Reshaping a nanobody's interface with a divalent cation transporter

A glutamate sits in a loop between a tyrosine and a valine, placing a negative charge among largely nonpolar side chains. It marks the site where a nanobody (VHH) is modelled against the target, a divalent cation transporter from Sphingomonadales, or possibly one domain of it. All structures and outcomes here are a computer model's estimates of binding, not measurements.

Target sequence: MSALIWSPFGDEASAEEVARQMIDERLVACANILPPMRSIYLWQGEIDESAEVGVLFKTDAALLDRATARLAEIHPYEVPAVLGWRTDTAAKPTAEWLRGLVSD

Starting nanobody: QWQLVESGGGLVQAGGSLRLSCTASGFTFSIHNMGWYRQTAGNEREWVALITFRGVILYADSVKGRFTISRDNAKNTVYLQMNSLKPEDTAVYYCTAARIRVASVESEYWGQGTPVTVSS

A model of the two together, with the target as the first chain:
Amino acid sequence: MSALIWSPFGDEASAEEVARQMIDERLVACANILPPMRSIYLWQGEIDESAEVGVLFKTDAALLDRATARLAEIHPYEVPAVLGWRTDTAAKPTAEWLRGLVSD
Amino acid sequence: QWQLVESGGGLVQAGGSLRLSCTASGFTFSIHNMGWYRQTAGNEREWVALITFRGVILYADSVKGRFTISRDNAKNTVYLQMNSLKPEDTAVYYCTAARIRVASVESEYWGQGTPVTVSS
């Protein structure tokens, strides 16, 4: 079973470096680094906005909890949004590719 | 009010070593991510190394294995040990501090820079 993780970053440079670290640790096989986005968020009773870079990570469901915890640990934010979920389906070649993280 | 003071730069021959220090004051050091950037003439600043407030360390590929970043929260100081220096490491090195809480930069500070020249 495959899994995805969503996490935004303050800029492309930090997104890239953290993404490379996650791949180097073999916790994810892919990180899609998206174009800059506008974030609107509620924090400490105020609605505010900023520019962020979203990253979508792809992994195997067996690694999801470890990858999510490690990403939160190495993330440069004090309170990072790190959200992971299991997919209901995946194309067979995609699932085999991601499963390769666990079966070396 | 706040300060980041770099020291330890200078002239060194290729293959040599330097240790940069950056001492902070006027803000809470322990909750800031600390880092080093460098800039060569005519180019944009290049990220070199980061040590987060949690102690997680990341390096640019060009310096991995040669440079070591560390921090001493008791002394409000971040260090960059630079070994096996190459002429292409010649740059002005800048110390940085940044605090990012949820989605935006709360504070960001930059030092004045300390020049490093590596001769061949």

Residues are numbered sequentially along each chain, not by an antibody scheme, and every mutation is in the binder. The loop glutamate is target Glu78. At the start, the binder's CDR3 loop runs alongside it and reaches target strand residues Tyr41, Trp43 and Ser50. CDR1 meets target Pro76, while CDR2 touches both the Glu78 loop and the target's helices. Each design is compared with the reference, the best design so far, which is initially the starting nanobody.

The first design carries Arg99Lys, replacing a CDR3 arginine that lies against target Glu78 and forms a salt bridge with it. Predicted affinity is lower. The model cannot place this variant reliably, but since lysine keeps the charge, arginine's reach or its flat, hydrogen-bonding guanidinium group probably matters.

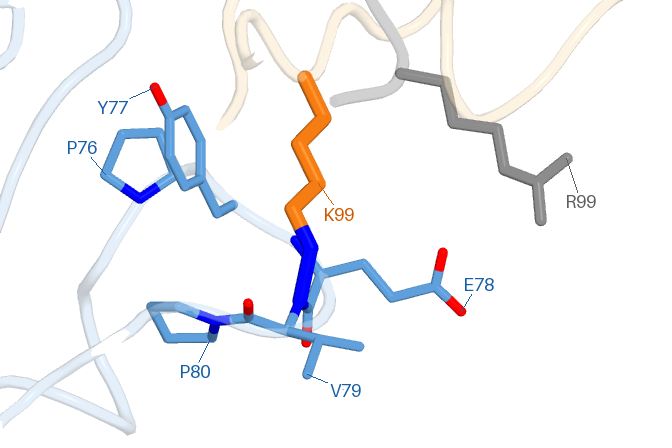
Arg99Lys beside target Pro76 to Pro80, with the old side chain in gray, the new one in orange and target residues in blue. Each close-up shows one of several predicted models, with close polar atoms joined by dashes; the description keeps to bonds found in a majority of the models.

Arg99Tyr/Val102Lys changes the same arginine along with a CDR3 valine that rests on target Trp43 and Val79. The design ranks worse, and its binding geometry is uncertain. Losing the salt bridge or bringing a charge onto a nonpolar patch could each be responsible.

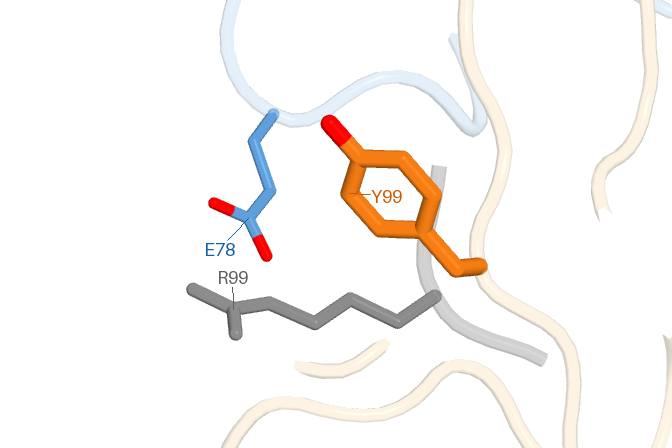
Arg99Tyr near target Glu78, with the variant laid onto the reference pose.

Ile31Gln/Ser104Arg alters a CDR1 isoleucine that only grazes target Glu78 and a CDR3 serine that hydrogen-bonds to target Tyr41. The modelled interface improves, and both mutations enter the reference. Gln31 remains at the margin, whereas Arg104 lies against target Asp48 and makes a salt bridge. That charge pair is a plausible cause, although neither mutation is tested alone.

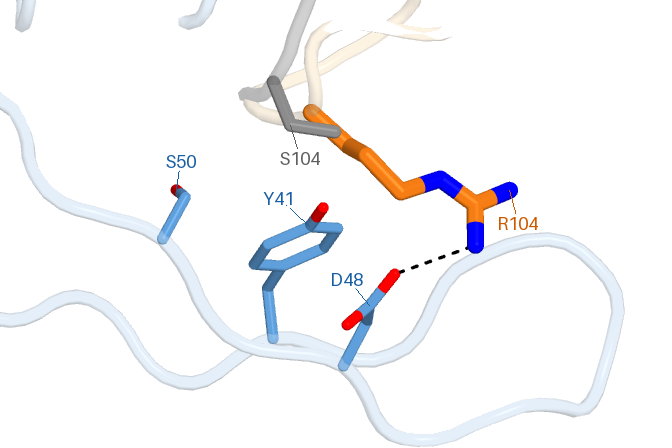
Ser104Arg with target Tyr41, Asp48 and Ser50.

In Phe53Arg/Val102Met, the residues replaced are a CDR2 phenylalanine leaning on target Glu78 and the valine touching target Trp43. The result is a large predicted loss, with no dependable pose. Arginine might crowd the binder's other positive charges around Glu78, or methionine might be too long for the valine's place.

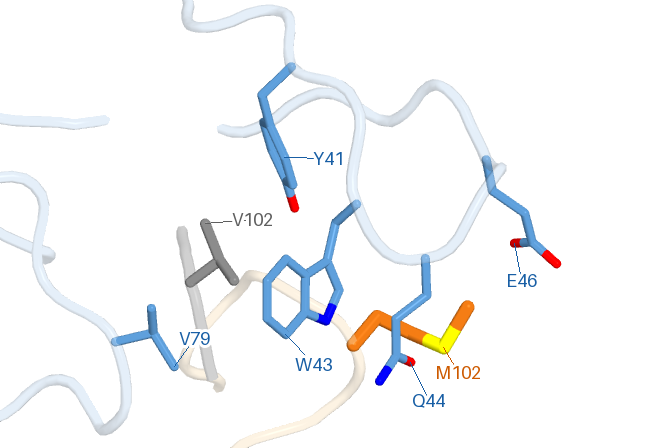
Val102Met superimposed on the reference pose, near target Tyr41, Trp43 and Val79.

Asn33Val replaces the CDR1 asparagine that hydrogen-bonds to the backbone of target Pro76. This is a poorer predicted binder. Valine still touches the proline, but its side chain cannot form the bond, which likely explains the loss. Contacts also shift elsewhere: binder Arg101 loses its backbone hydrogen bond to target Glu78, while binder Val102 gains one to target Val79.

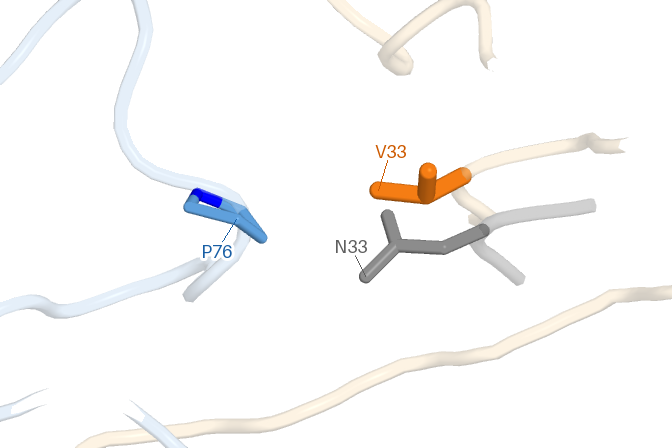
Asn33Val next to target Pro76.

Phe53Ile exchanges the ring lying on target Glu78 for a branched aliphatic side chain. The modelled interface deteriorates. The new contacts cannot be read with confidence, but the result suggests that hydrophobicity alone does not substitute for a flat aromatic face.

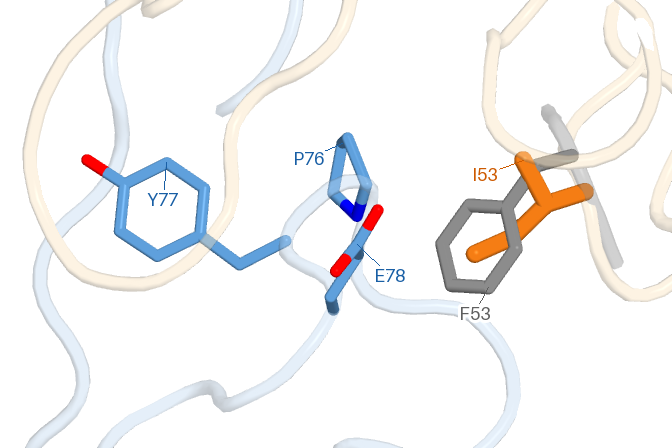
Phe53Ile with target Pro76, Tyr77 and Glu78.

Ala103Tyr enlarges a CDR3 alanine that sits against target Tyr41 and hydrogen-bonds through its backbone to target Ser50. Predicted affinity is much lower, and the model settles on no clear arrangement. There is probably too little room for a ring against these strands.

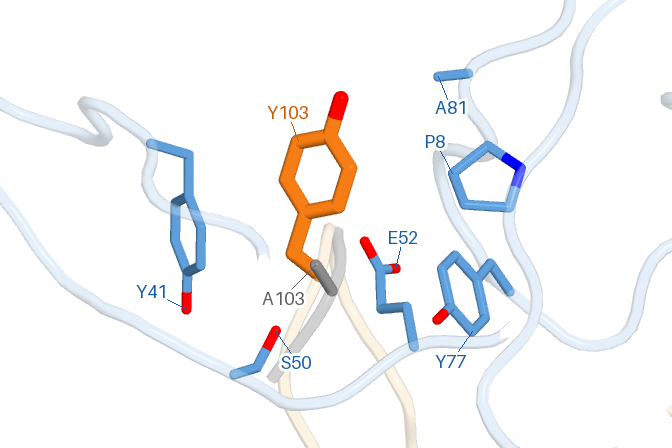
Ala103Tyr among target Tyr41, Ser50, Glu52 and Tyr77.

Thr52Asn changes a CDR2 threonine that makes only glancing contact with target Pro76. The design ranks better and becomes the reference. Asn52 hydrogen-bonds to the backbone of target Glu73, apparently because its amide reaches farther than threonine's hydroxyl. Framework changes may also help: binder Lys64 gains a salt bridge with target Asp24, and binder Asp61 is no longer near the like charge of target Glu17.

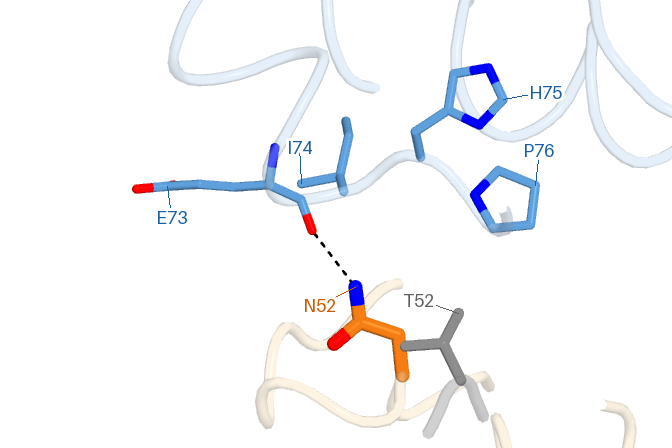
Thr52Asn alongside target Glu73 to Pro76.

Asn33Ala/Arg99Asn shortens both the asparagine bonded to the backbone of target Pro76 and the arginine paired with target Glu78. The modelled interface deteriorates sharply, leaving no trustworthy pose. Both polar interactions are presumably lost, though their shares of the damage cannot be separated.

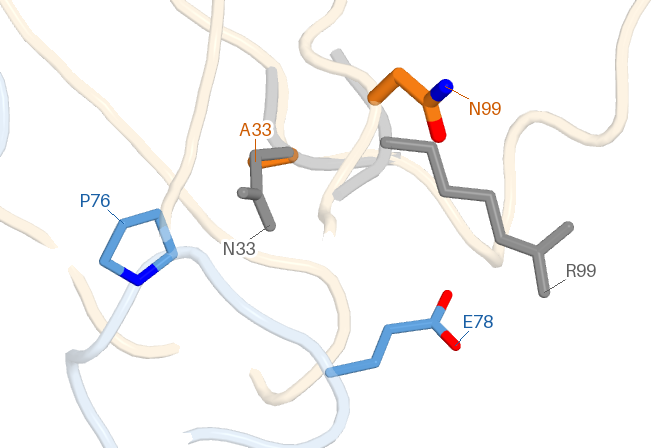
Asn33Ala/Arg99Asn laid onto the reference pose, with target Pro76 and Glu78.

Phe53Asn puts a small polar amide in place of the ring that covers target Glu78. It is a far poorer predicted binder. Asn53 hardly reaches the glutamate, and neighbouring binder Arg54 trades a hydrogen bond to the backbone of target Glu78 for one to Tyr77. Together with the isoleucine result, this points to a need for a broad contact surface here.

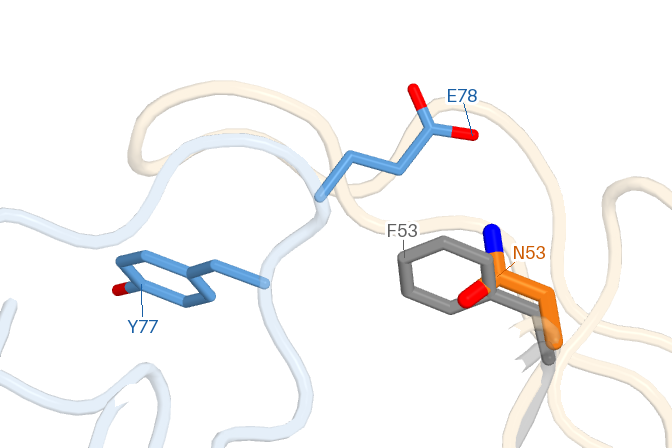
Phe53Asn beside target Tyr77 and Glu78.

Arg99His returns to the arginine that forms a salt bridge with target Glu78. The predicted loss is large, and the variant's placement is unresolved. Histidine is shorter and mostly uncharged at neutral pH, so it probably supplies neither the reach nor the charge.

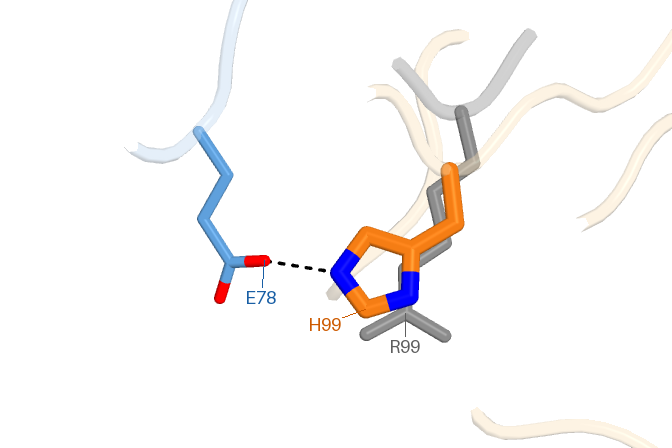
Arg99His with target Glu78.

Ala103Val adds two methyl groups to the alanine, which in the current reference touches target Tyr41 and Glu52. The design ranks worse. Valine keeps both neighbours and also presses on target Ser50, but binder Val102 loses contact with target Tyr41. Even modest extra bulk seems to nudge CDR3 out of place.

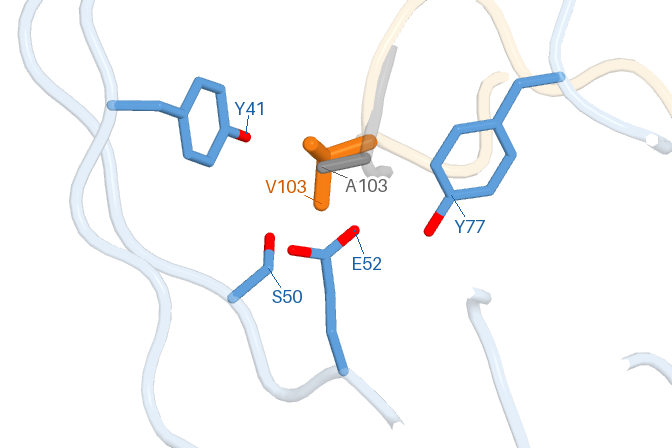
Ala103Val amid target Tyr41, Ser50, Glu52 and Tyr77.

Asn52Gly removes the side chain that hydrogen-bonds to the backbone of target Glu73. Predicted affinity is far lower, and no reliable complex emerges. Glycine cannot make that side-chain bond and may also leave CDR2 too flexible.

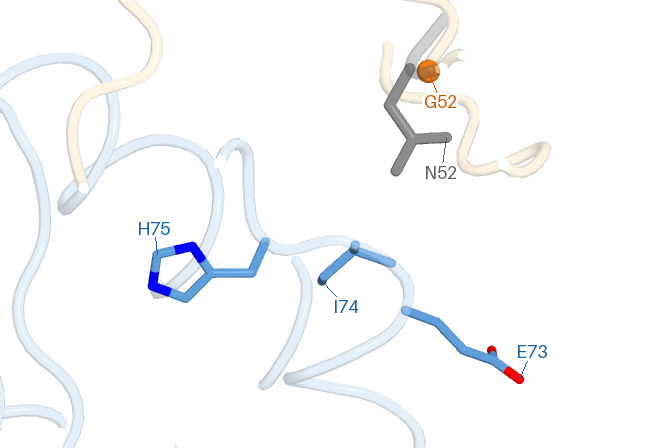
Asn52Gly overlaid on the reference pose, near target Glu73, Ile74 and His75.

Asn33Phe sets an aromatic ring where the asparagine bonds to the backbone of target Pro76. The design ranks far worse. Its contacts are uncertain, but phenylalanine lacks a hydrogen-bonding group, as valine does, and probably adds crowding as well.

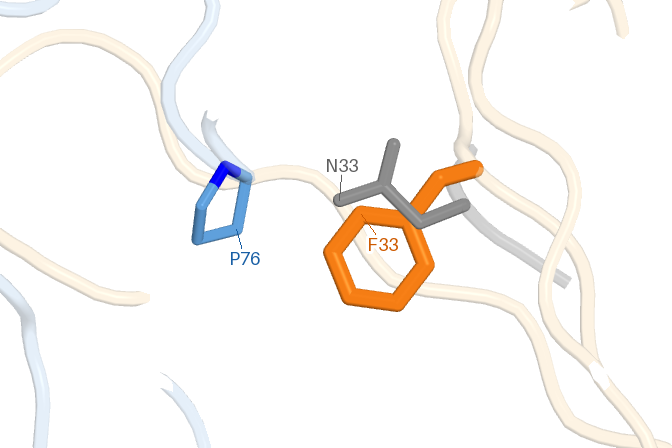
Asn33Phe beside target Pro76.

Ala103Trp gives the largest side chain to the position nestled against target Tyr41 and Glu52. The modelled interface deteriorates severely. Although the pose is in doubt, the outcome agrees with those for valine and tyrosine in suggesting a tight space.

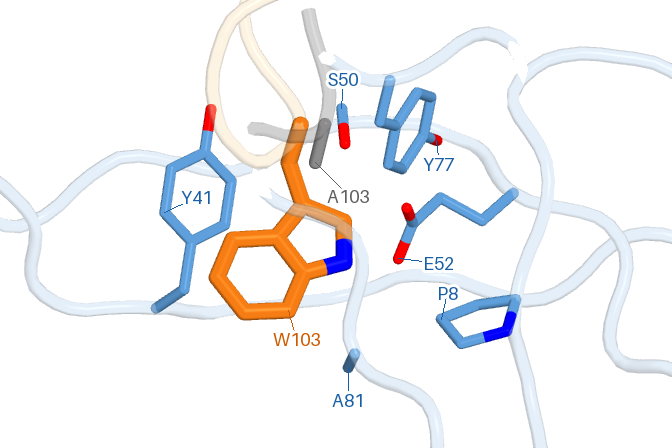
Ala103Trp with target Tyr41, Ser50, Glu52 and Tyr77.

Ala103Lys/Arg104Ala changes that same alanine and the arginine paired with target Asp48, moving the positive charge back by one position. This brings a large predicted loss, without a clear binding mode. Lysine may not fit, despite the opposite charge of target Glu52 nearby, and alanine cannot keep the salt bridge. Either could account for the result.

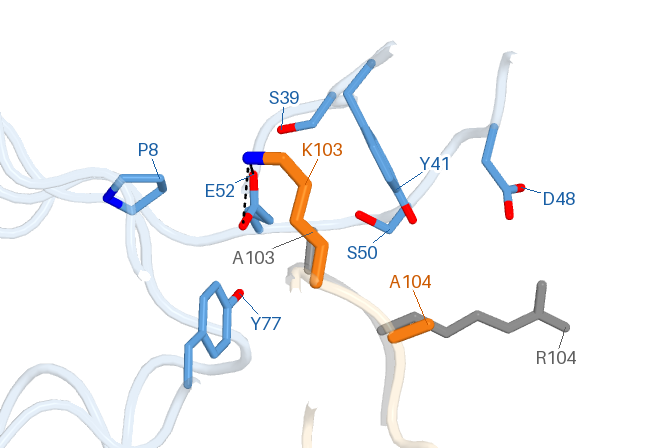
Ala103Lys/Arg104Ala near target Tyr41, Asp48, Ser50 and Glu52.

Arg54Glu/Ile100Asp makes two positions acidic. In CDR2, Arg54 hydrogen-bonds to the backbone of target Ala72 and Glu78; in CDR3, Ile100 rests on target Tyr77 and pairs backbone to backbone with Glu78. The design is a much poorer predicted binder and cannot be positioned with confidence. Repulsion from the acidic site is a likely factor, alongside lost bonds and packing, but neither mutation is isolated.

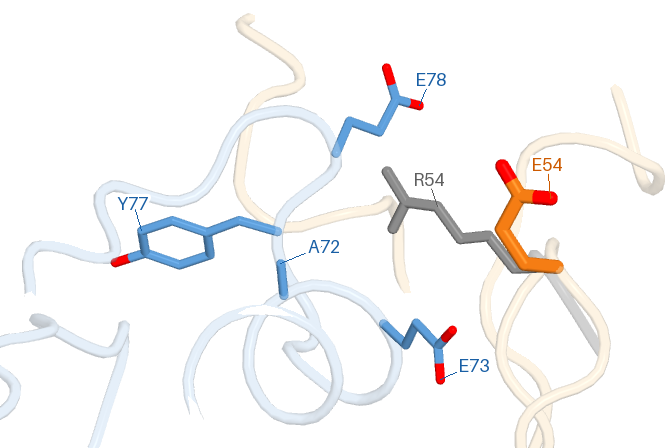
Arg54Glu laid onto the reference pose, with target Ala72, Glu73, Tyr77 and Glu78.

Val56Ala trims a CDR2 valine that contacts target helix residues Glu73 and Ile74. Predicted affinity is much higher, and the mutation is carried forward. Alanine still touches both residues, while binder Asn52 gains a hydrogen bond to the backbone of target His75 and binder Arg54 gains one to that of target Tyr77. The smaller side chain probably lets CDR2 settle closer, so that its neighbours bond more fully.

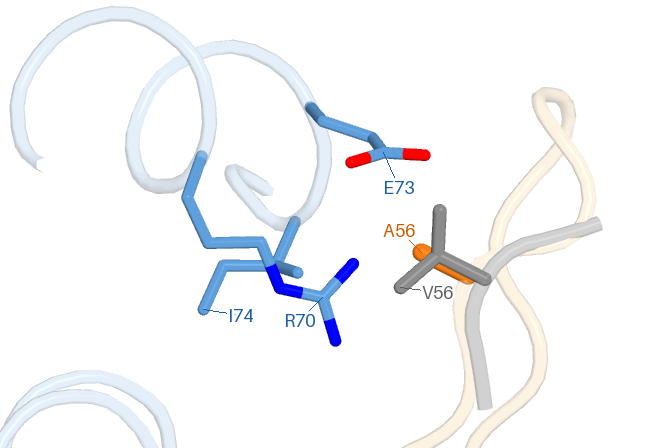
Val56Ala with target Arg70, Glu73 and Ile74.

The best design overall is therefore Ile31Gln/Thr52Asn/Val56Ala/Ser104Arg. It ranks far better than the starting nanobody, and its interface is predicted with confidence.

Final nanobody: QWQLVESGGGLVQAGGSLRLSCTASGFTFSQHNMGWYRQTAGNEREWVALINFRGAILYADSVKGRFTISRDNAKNTVYLQMNSLKPEDTAVYYCTAARIRVARVESEYWGQGTPVTVSS

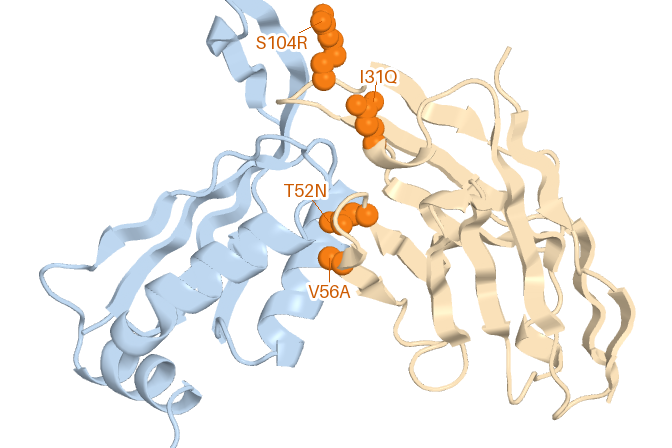
The whole final complex, with the target in pale blue, the binder in pale orange and side chains that differ from the start as orange spheres.

The predictions favor a binder that surrounds target Glu78. Binder Arg99 and Arg101 form salt bridges with it, Phe53 lays a ring against it, and the backbone at Ile100 and Arg101 pairs with the target loop. Arginine at 99 is preferred even to lysine, and phenylalanine at 53 to either isoleucine or asparagine. Nearby, the target's backbone is best met by hydrogen-bonding side chains: asparagine at binder positions 33 and 52, accompanied by Arg54.

Where the surfaces come close, the predictions favor alanine, at binder position 56 against the helix and at 103 against the strands. Nonpolar binder Ile100 and Val102 cover target Tyr77, Tyr41 and Trp43, while binder Trp47 and Leu58, never varied, rest on the helix bearing target Glu17. Binder Arg104 and Lys64 complement target Asp48 and Asp24, though their individual contributions are untested. The changes to avoid are added bulk at 56 or 103, loss of the amides at 33 and 52, replacement of Arg99 or Phe53 and, more tentatively, new negative charges facing this already acidic site.